A tyrosine on a helix of the target, a HEPN domain-containing protein from Bacillota, marked one end of the binding site, which ran past a leucine-bearing loop to a phenylalanine at the other end. The binder was a 73-residue minibinder.

Target sequence: MSDIQLKHDLARAKMEKAREAWEEALWCFKGEKYPATVNRLYYSMYRACLAVLTFESKIPVKHTAVIGHVNKKYVKQGLLPTELGRFLHRLQTARVEGDYKGKEFTREEVEELIAYGETALTVIENLVNKVIFQYKELNGSSELD

Starting binder sequence: SGAMLRELRQFMQQRLTPRKRRRFRPAFREIARRLREAQKKAGPRRKMKVFAEAQAVANDIIEAEQDPEEDEQ

Predicted structure:
Amino acid sequence: MSDIQLKHDLARAKMEKAREAWEEALWCFKGEKYPATVNRLYYSMYRACLAVLTFESKIPVKHTAVIGHVNKKYVKQGLLPTELGRFLHRLQTARVEGDYKGKEFTREEVEELIAYGETALTVIENLVNKVIFQYKELNGSSELD
Amino acid sequence: SGAMLRELRQFMQQRLTPRKRRRFRPAFREIARRLREAQKKAGPRRKMKVFAEAQAVANDIIEAEQDPEEDEQ
């Protein structure tokens, strides 16, 4: 299997893991486990950001640095919407509050985060698809058909 | 958001045949219009949704560059 196909499969696998965490968040939400919902939403976004970065030669080790790198490379450059960057920051803060500071979330707060998260995940996945295409083009798949 | 449109415009100009540029120019103009309107008036969730719609059109255009166009209707 070519290196291009291996990288493509890896990016898809990371995106599948992001969708898996998303489904876990919806499950936790149904069970009214709101800090867990926020935690799973956060890791869904982190894994999707990791999928975006599959084709980079160096990837940050820490998950907070992964989100920061996507903000710097894409959000700040206008390749992702500013609103996504704000959401990712809001979600990162909420995860810390839930995991480490005992915050009690209202259903309404978590429902709003879910609604933003649904659209955010779509926006990130669309970027993953674009980045996969760009990688294939640079490495020999682009004009032959 | 401006950078995505600039990249797509450059892609269309540099990579698409004149036939494909004519075919996709209306779609490009429409997503550009929708993005401008969302930036002026829309709340954050709507801005993200409009951006996702623009991305989908951009990906369609990118995929269409790969198709042999001489045989299409």

All structures and binding outcomes were computed, and none was measured. In the starting model, binder helix 3 stretched from target Tyr116 to Phe133, while helix 1 met the target's Gly78, Leu79, Lys130, Phe133 and Glu137. Each variant was built on, and compared with, the best design so far, termed the incumbent.

## Variant 1

With tryptophan in place of Phe11, in helix 1, the binder was predicted to bind far worse. Phe11 had rested against target Phe133, whereas the variant could not be placed reliably. The larger indole may not have fitted there.

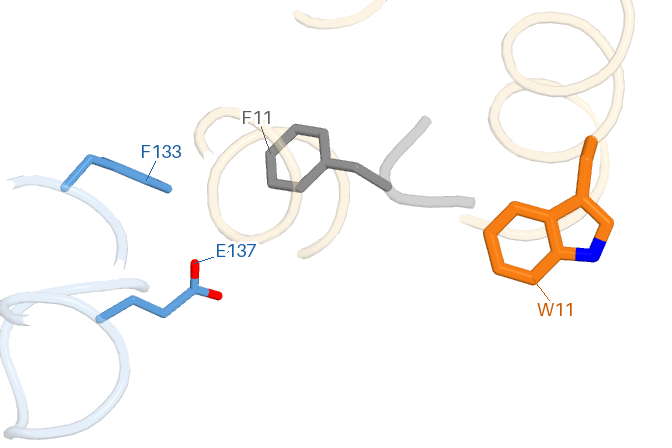
Tryptophan (orange) in place of binder Phe11 (gray), overlaid on the incumbent's pose, with target Phe133 and Glu137 in blue. In every panel, a dashed line is a polar contact in that particular model; the text counts only contacts that most of the models share.

## Variant 2

Proline in place of Arg15 and aspartate in place of Pro68 made predicted binding far worse. Arg15, in helix 1, had formed a salt bridge with target Glu137, and Pro68, in a binder loop, had no lasting partner. No dependable pose emerged. Proline may have disrupted the helix, although the mutations were not separated.

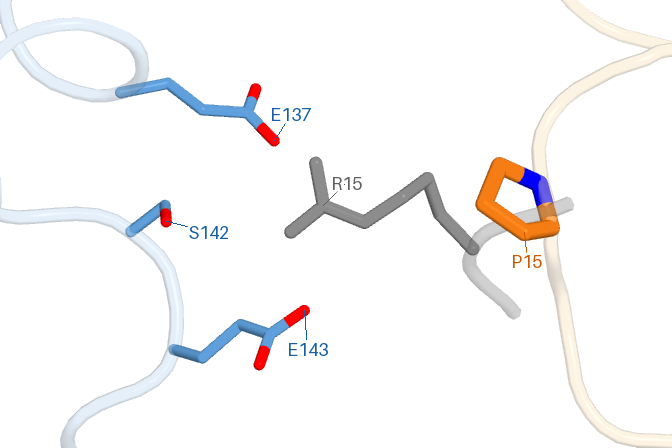
Proline in place of binder Arg15, overlaid on the incumbent's pose, with target Glu137, Ser142 and Glu143.

## Variant 3

A variant with glutamine in place of Ser1 and leucine in place of Ile62 was predicted to bind better and became the incumbent. At the binder's N-terminus, Gln1 kept the backbone hydrogen bond to target Gly78, and it also reached target Pro81 and hydrogen-bonded to Glu83. Leu62, in helix 3, lay against target Phe133 as isoleucine had. Binder Glu65 came close to the like-charged target Glu137. Glutamine's reach or leucine's shape could have accounted for the gain.

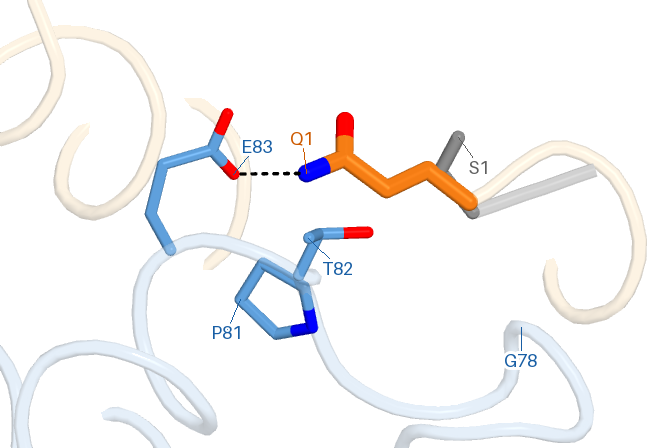
Glutamine in place of binder Ser1, with target Gly78, Pro81 and Glu83.

## Variant 4

Predicted binding was far worse with valine in place of Met48, in helix 3. Methionine had nestled among target Glu83, Leu84, Tyr116 and Ala120, and without it the binder's placement became uncertain. Short, branched valine probably could not fill the space reached by the long, flexible side chain.

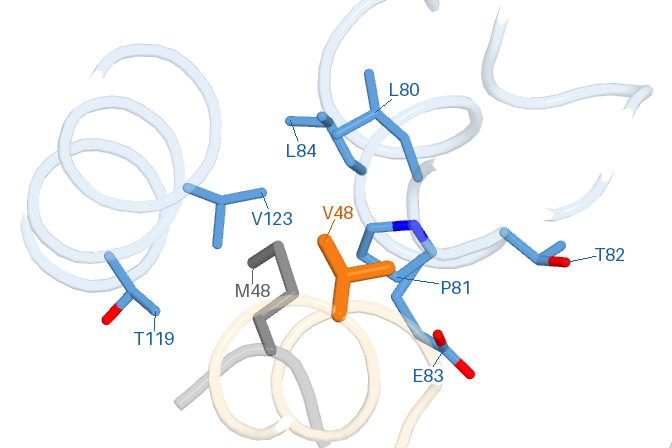
Valine in place of binder Met48, overlaid on the incumbent's pose, with target Glu83, Leu84, Thr119 and Val123.

## Variant 5

Tryptophan in place of Arg45, in helix 3, was predicted to make the design bind better and was carried forward. It kept arginine's contacts with target Ala115 and Tyr116 and added a hydrogen bond to Thr119. Binder Gln1 lost contact with target Pro81, as did binder Pro44 with target Tyr116. An uncharged ring plausibly suited the methyl group and aromatic ring of this patch better than arginine did.

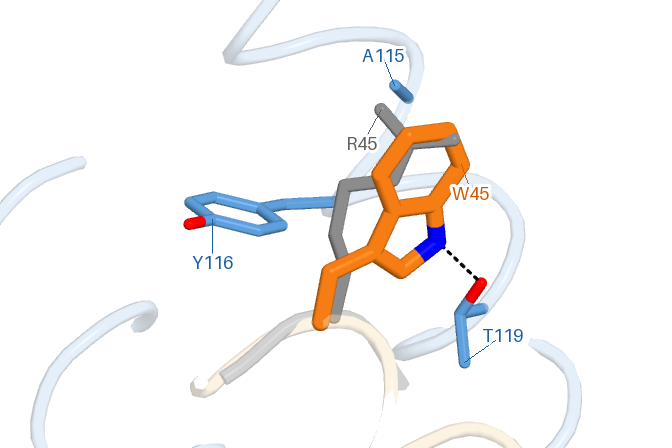
Tryptophan in place of binder Arg45, with target Ala115, Tyr116 and Thr119.

## Variant 6

Leucine in place of Glu63, in helix 3, left predicted binding about the same and was not kept. Both side chains lay against target Phe133, so a more hydrophobic partner at this position apparently offered the ring little extra.

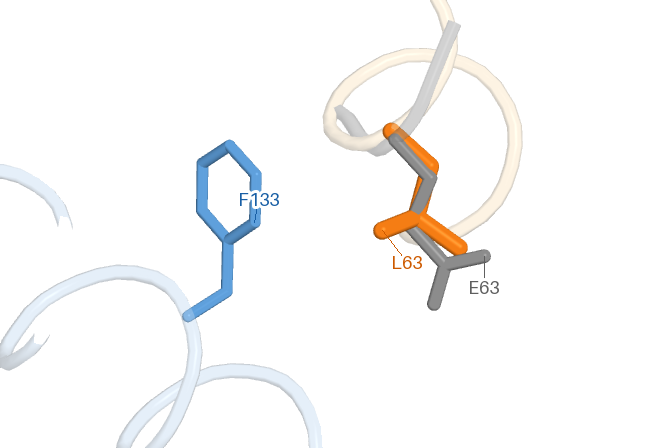
Leucine in place of binder Glu63, with target Phe133.

## Variant 7

The binder with isoleucine in place of Phe51, in helix 3, was predicted to bind far worse. The phenyl ring had covered Leu80 and Pro81 of the target loop, and the variant had no trustworthy pose. Hydrophobicity alone seemed insufficient, perhaps because isoleucine lacked the ring's reach and flat face.

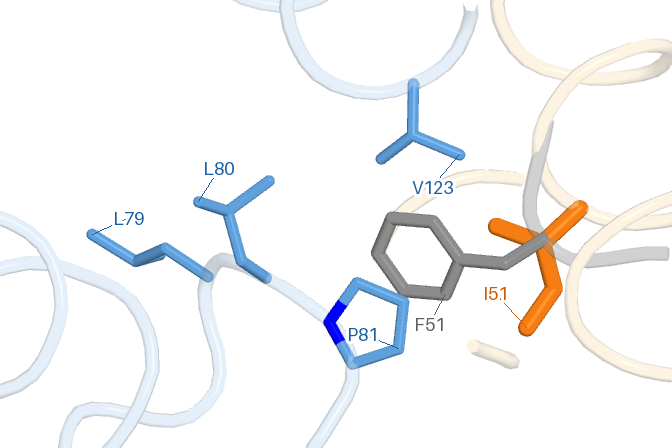
Isoleucine in place of binder Phe51, with target Leu79, Leu80, Pro81 and Val123.

## Variant 8

Phenylalanine in place of Arg15, combined with tryptophan in place of Phe51, gave worse predicted binding. The salt bridge to target Glu137 disappeared, and binder Phe15 found no consistent partner. Binder Trp51 touched target Leu79 and Val123 as well as Leu80 and Pro81. Broader contact thus did not ensure a better result; the bulkier ring may have fitted less well, but its effect was not isolated.

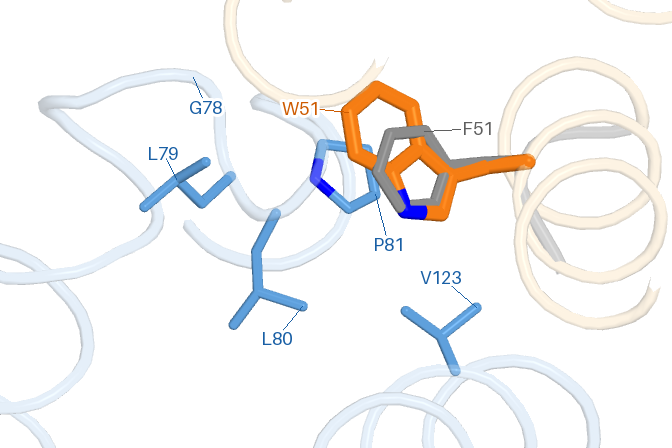
Tryptophan in place of binder Phe51, with target Leu79, Leu80, Pro81 and Val123.

## Variant 9

With arginine in place of Lys47 and glutamine in place of Met48, both in helix 3, the design was predicted to bind far worse. Lys47 had been salt-bridged to target Glu83, beside the pocket that held Met48. The variant could not be positioned with confidence. Because arginine preserved the charge, a polar amide in that largely nonpolar pocket was the likelier cause, though unproven.

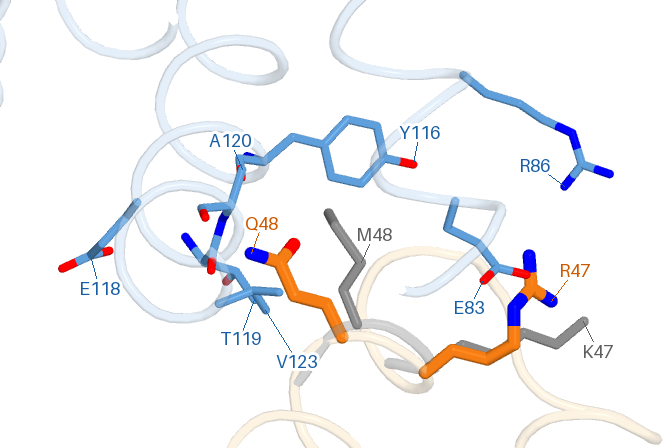
Arginine in place of binder Lys47 and glutamine in place of Met48, overlaid on the incumbent's pose, with target Glu83, Tyr116 and Ala120.

## Variant 10

Leucine in place of Trp45 yielded a design predicted to bind better, which became the incumbent. Leucine retained the contacts with target Ala115 and Tyr116 but gave up the hydrogen bond to Thr119. Binder Pro44 regained target Tyr116, and binder Met48 regained target Thr119. The smaller nonpolar side chain may have let its neighbours settle closer, outweighing the lost bond.

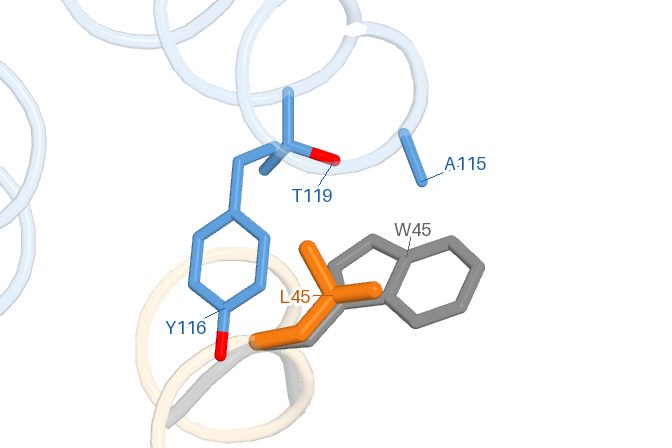
Leucine in place of binder Trp45, with target Ala115, Tyr116 and Thr119.

## Variant 11

The variant carrying tyrosine in place of both Gln1 and Phe11 was predicted to bind worse. Tyr1 lost the backbone hydrogen bond to target Gly78 and only grazed it, and binder Ala3 lost contact with target Leu79. Phe11 had by then only brushed target Phe133; Tyr11 did likewise and also skimmed target Glu137. A loosened hold on the target loop was a plausible cause, although either mutation could have contributed.

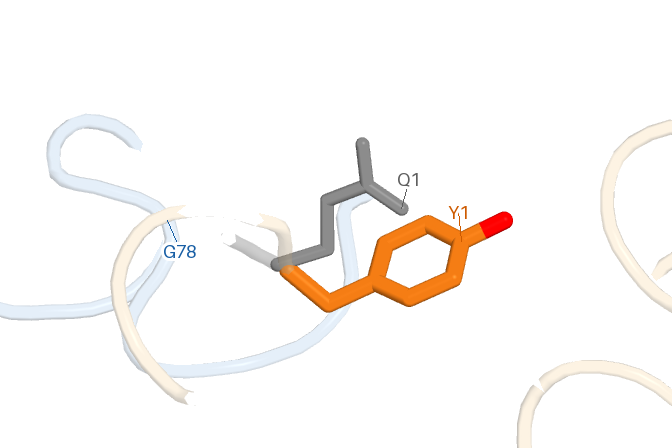
Tyrosine in place of binder Gln1, with target Gly78.

## Variant 12

Predicted binding was essentially unchanged by histidine in place of Arg15, and the incumbent stood. The salt bridge to target Glu137 was lost with no stable contact to replace it. That pair therefore seemed to contribute little, as is common for salt bridges exposed to water.

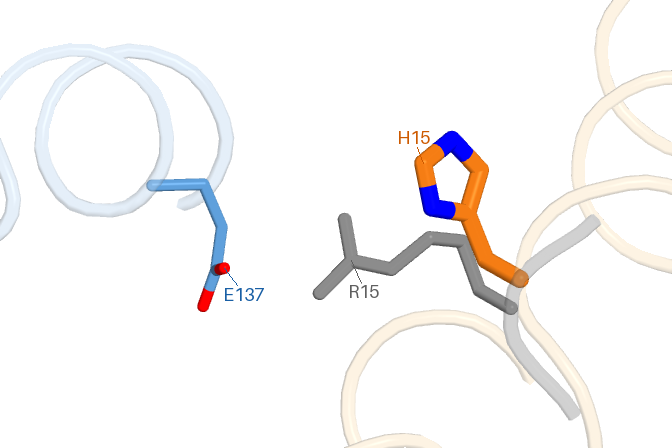
Histidine in place of binder Arg15, with target Glu137.

## Variant 13

With lysine in place of Leu45, the binder was predicted to bind far worse. Leucine's fit against target Ala115 and Tyr116 gave way to an uncertain pose. A charged amine probably suited this patch poorly. Arginine had supported a pose here, however, so charge alone did not explain the size of the drop.

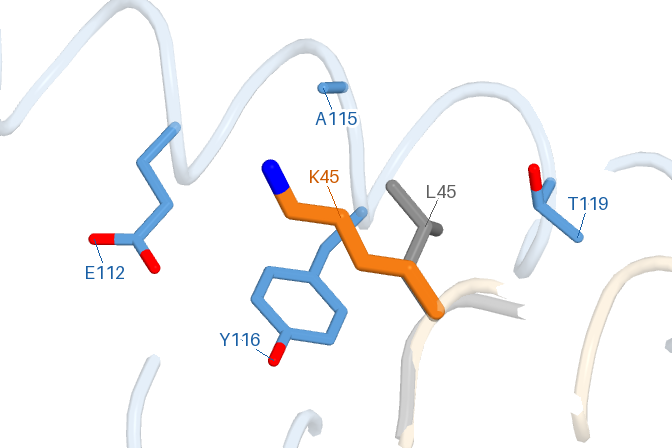
Lysine in place of binder Leu45, with target Glu112, Ala115, Tyr116 and Thr119.

## Variant 14

A design with phenylalanine in place of Lys47 was predicted to bind about as well as the incumbent and was not adopted. The ring forfeited the salt bridge to target Glu83 but still lay against that residue and also reached target Pro81. The added packing may have offset the lost charge pair.

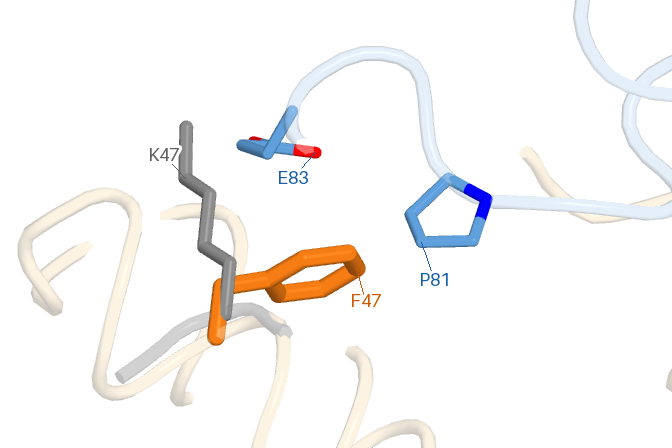
Phenylalanine in place of binder Lys47, with target Pro81 and Glu83.

## Variant 15

Leucine in place of Glu7, in helix 1, led to far worse predicted binding. A salt bridge to target Lys130 was exchanged for contact with target Tyr135. Binder Ala3 lost target Leu79, binder Asn59 lost its hydrogen bond to the backbone of target Asn126, and binder Glu65 no longer sat near target Glu137. These scattered changes suggested that the charge pair had helped to align the binder.

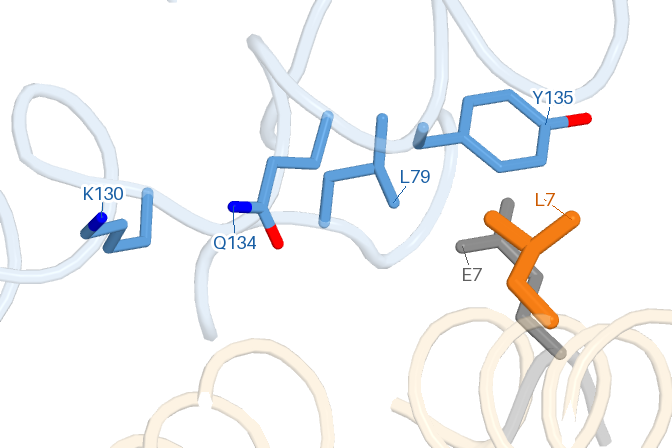
Leucine in place of binder Glu7, with target Leu79, Lys130 and Tyr135.

## Variant 16

Serine in place of Pro44 and phenylalanine in place of Gln55, both in helix 3, produced a variant predicted to bind far worse. Pro44 had touched target Glu83 and Tyr116. Gln55 had lain against target Val123 and Asn126, hydrogen-bonding to the backbone of the former and to the latter. No reliable pose remained. Phenylalanine's side chain could not supply those bonds, but losing the proline may also have mattered.

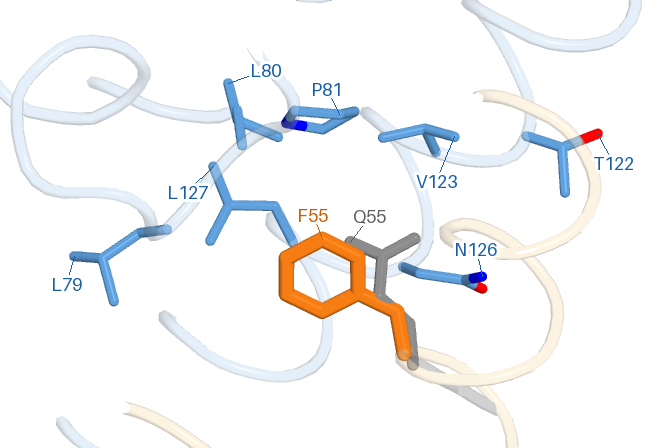
Phenylalanine in place of binder Gln55, with target Val123, Asn126 and Leu127.

## Variant 17

The design was predicted to bind far worse with histidine in place of Met48. Methionine had contacted target Glu83, Leu84, Tyr116, Thr119 and Ala120, whereas the variant's position was poorly defined. Like valine and glutamine, the rigid, polar ring presumably lacked the needed combination of length, flexibility and hydrophobicity.

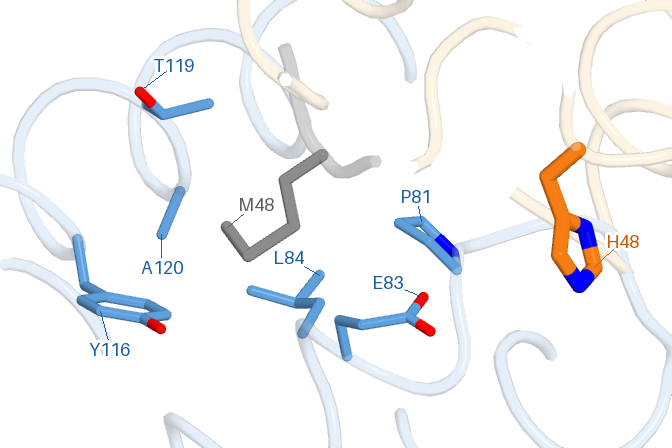
Histidine in place of binder Met48, overlaid on the incumbent's pose, with target Glu83, Leu84, Tyr116 and Ala120.

## Variant 18

Lysine in place of Arg15, together with alanine in place of Leu45, made predicted binding far worse. Lys15 scarcely reached target Glu137, and Ala45 kept target Tyr116 but lost Ala115. Binder Met48 and Lys49 both lost contact with target Thr119. Since the Arg15 salt bridge had appeared dispensable, alanine's small size was the more probable cause, although it was not tested alone.

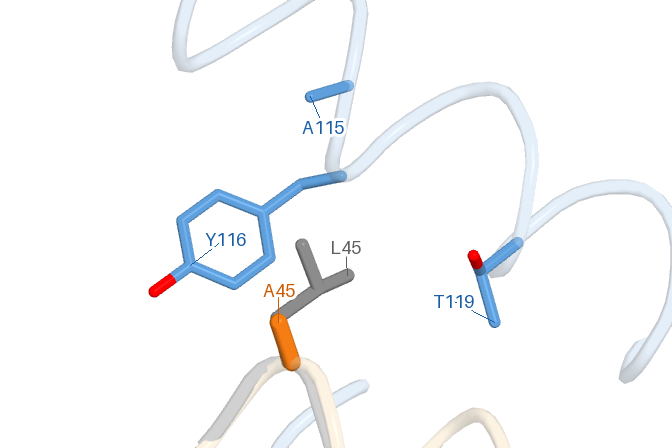
Alanine in place of binder Leu45, with target Ala115, Tyr116 and Thr119.

## Resulting design

Variant 10 was the best overall, with glutamine in place of Ser1, leucine in place of Arg45 and leucine in place of Ile62. It was predicted to bind far better than the starting design, and its interface was modelled with confidence.

Final binder sequence: QGAMLRELRQFMQQRLTPRKRRRFRPAFREIARRLREAQKKAGPLRKMKVFAEAQAVANDILEAEQDPEEDEQ

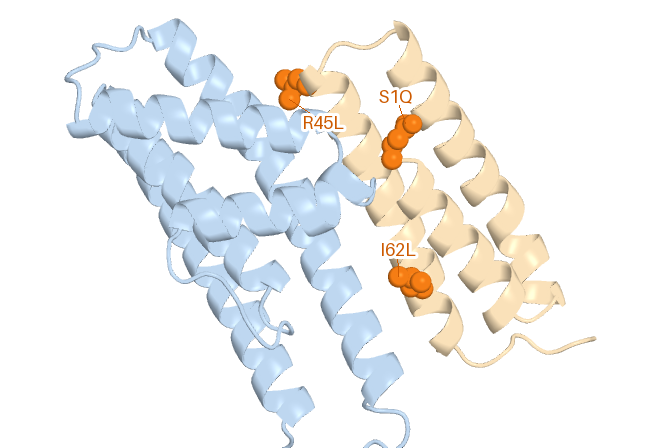
The whole final complex, with the target in pale blue, the binder in pale orange and the mutated side chains Gln1, Leu45 and Leu62 as orange spheres.

## What the predictions favored

The predictions favored closely fitted nonpolar side chains along binder helix 3. These were a flexible methionine at position 48 among target Leu84, Tyr116 and Ala120, a phenyl ring at 51 over target Leu80 and Pro81, and a medium-sized hydrophobic residue at 45 against target Ala115 and Tyr116, where leucine outranked tryptophan and tryptophan outranked arginine.

Among polar contacts, the pairing of binder Glu7 with target Lys130 had the clearest support, whereas the salt bridges of binder Arg15 and Lys47 could each be given up with little predicted change. Evidence from paired mutations, and therefore less certain, favored a hydrogen-bonding glutamine at binder position 55 facing target Val123 and Asn126, glutamine at 1 bonded through its backbone to target Gly78, and leucine at 62 against target Phe133.

The binder substitutions to avoid, by these predictions, were short or polar residues at 48, isoleucine at 51, lysine at 45, leucine at 7 and tryptophan at 11. Alanine at 45, tryptophan at 51, phenylalanine at 55 and proline within helix 1 were probably unfavorable as well, though each was seen only alongside another mutation.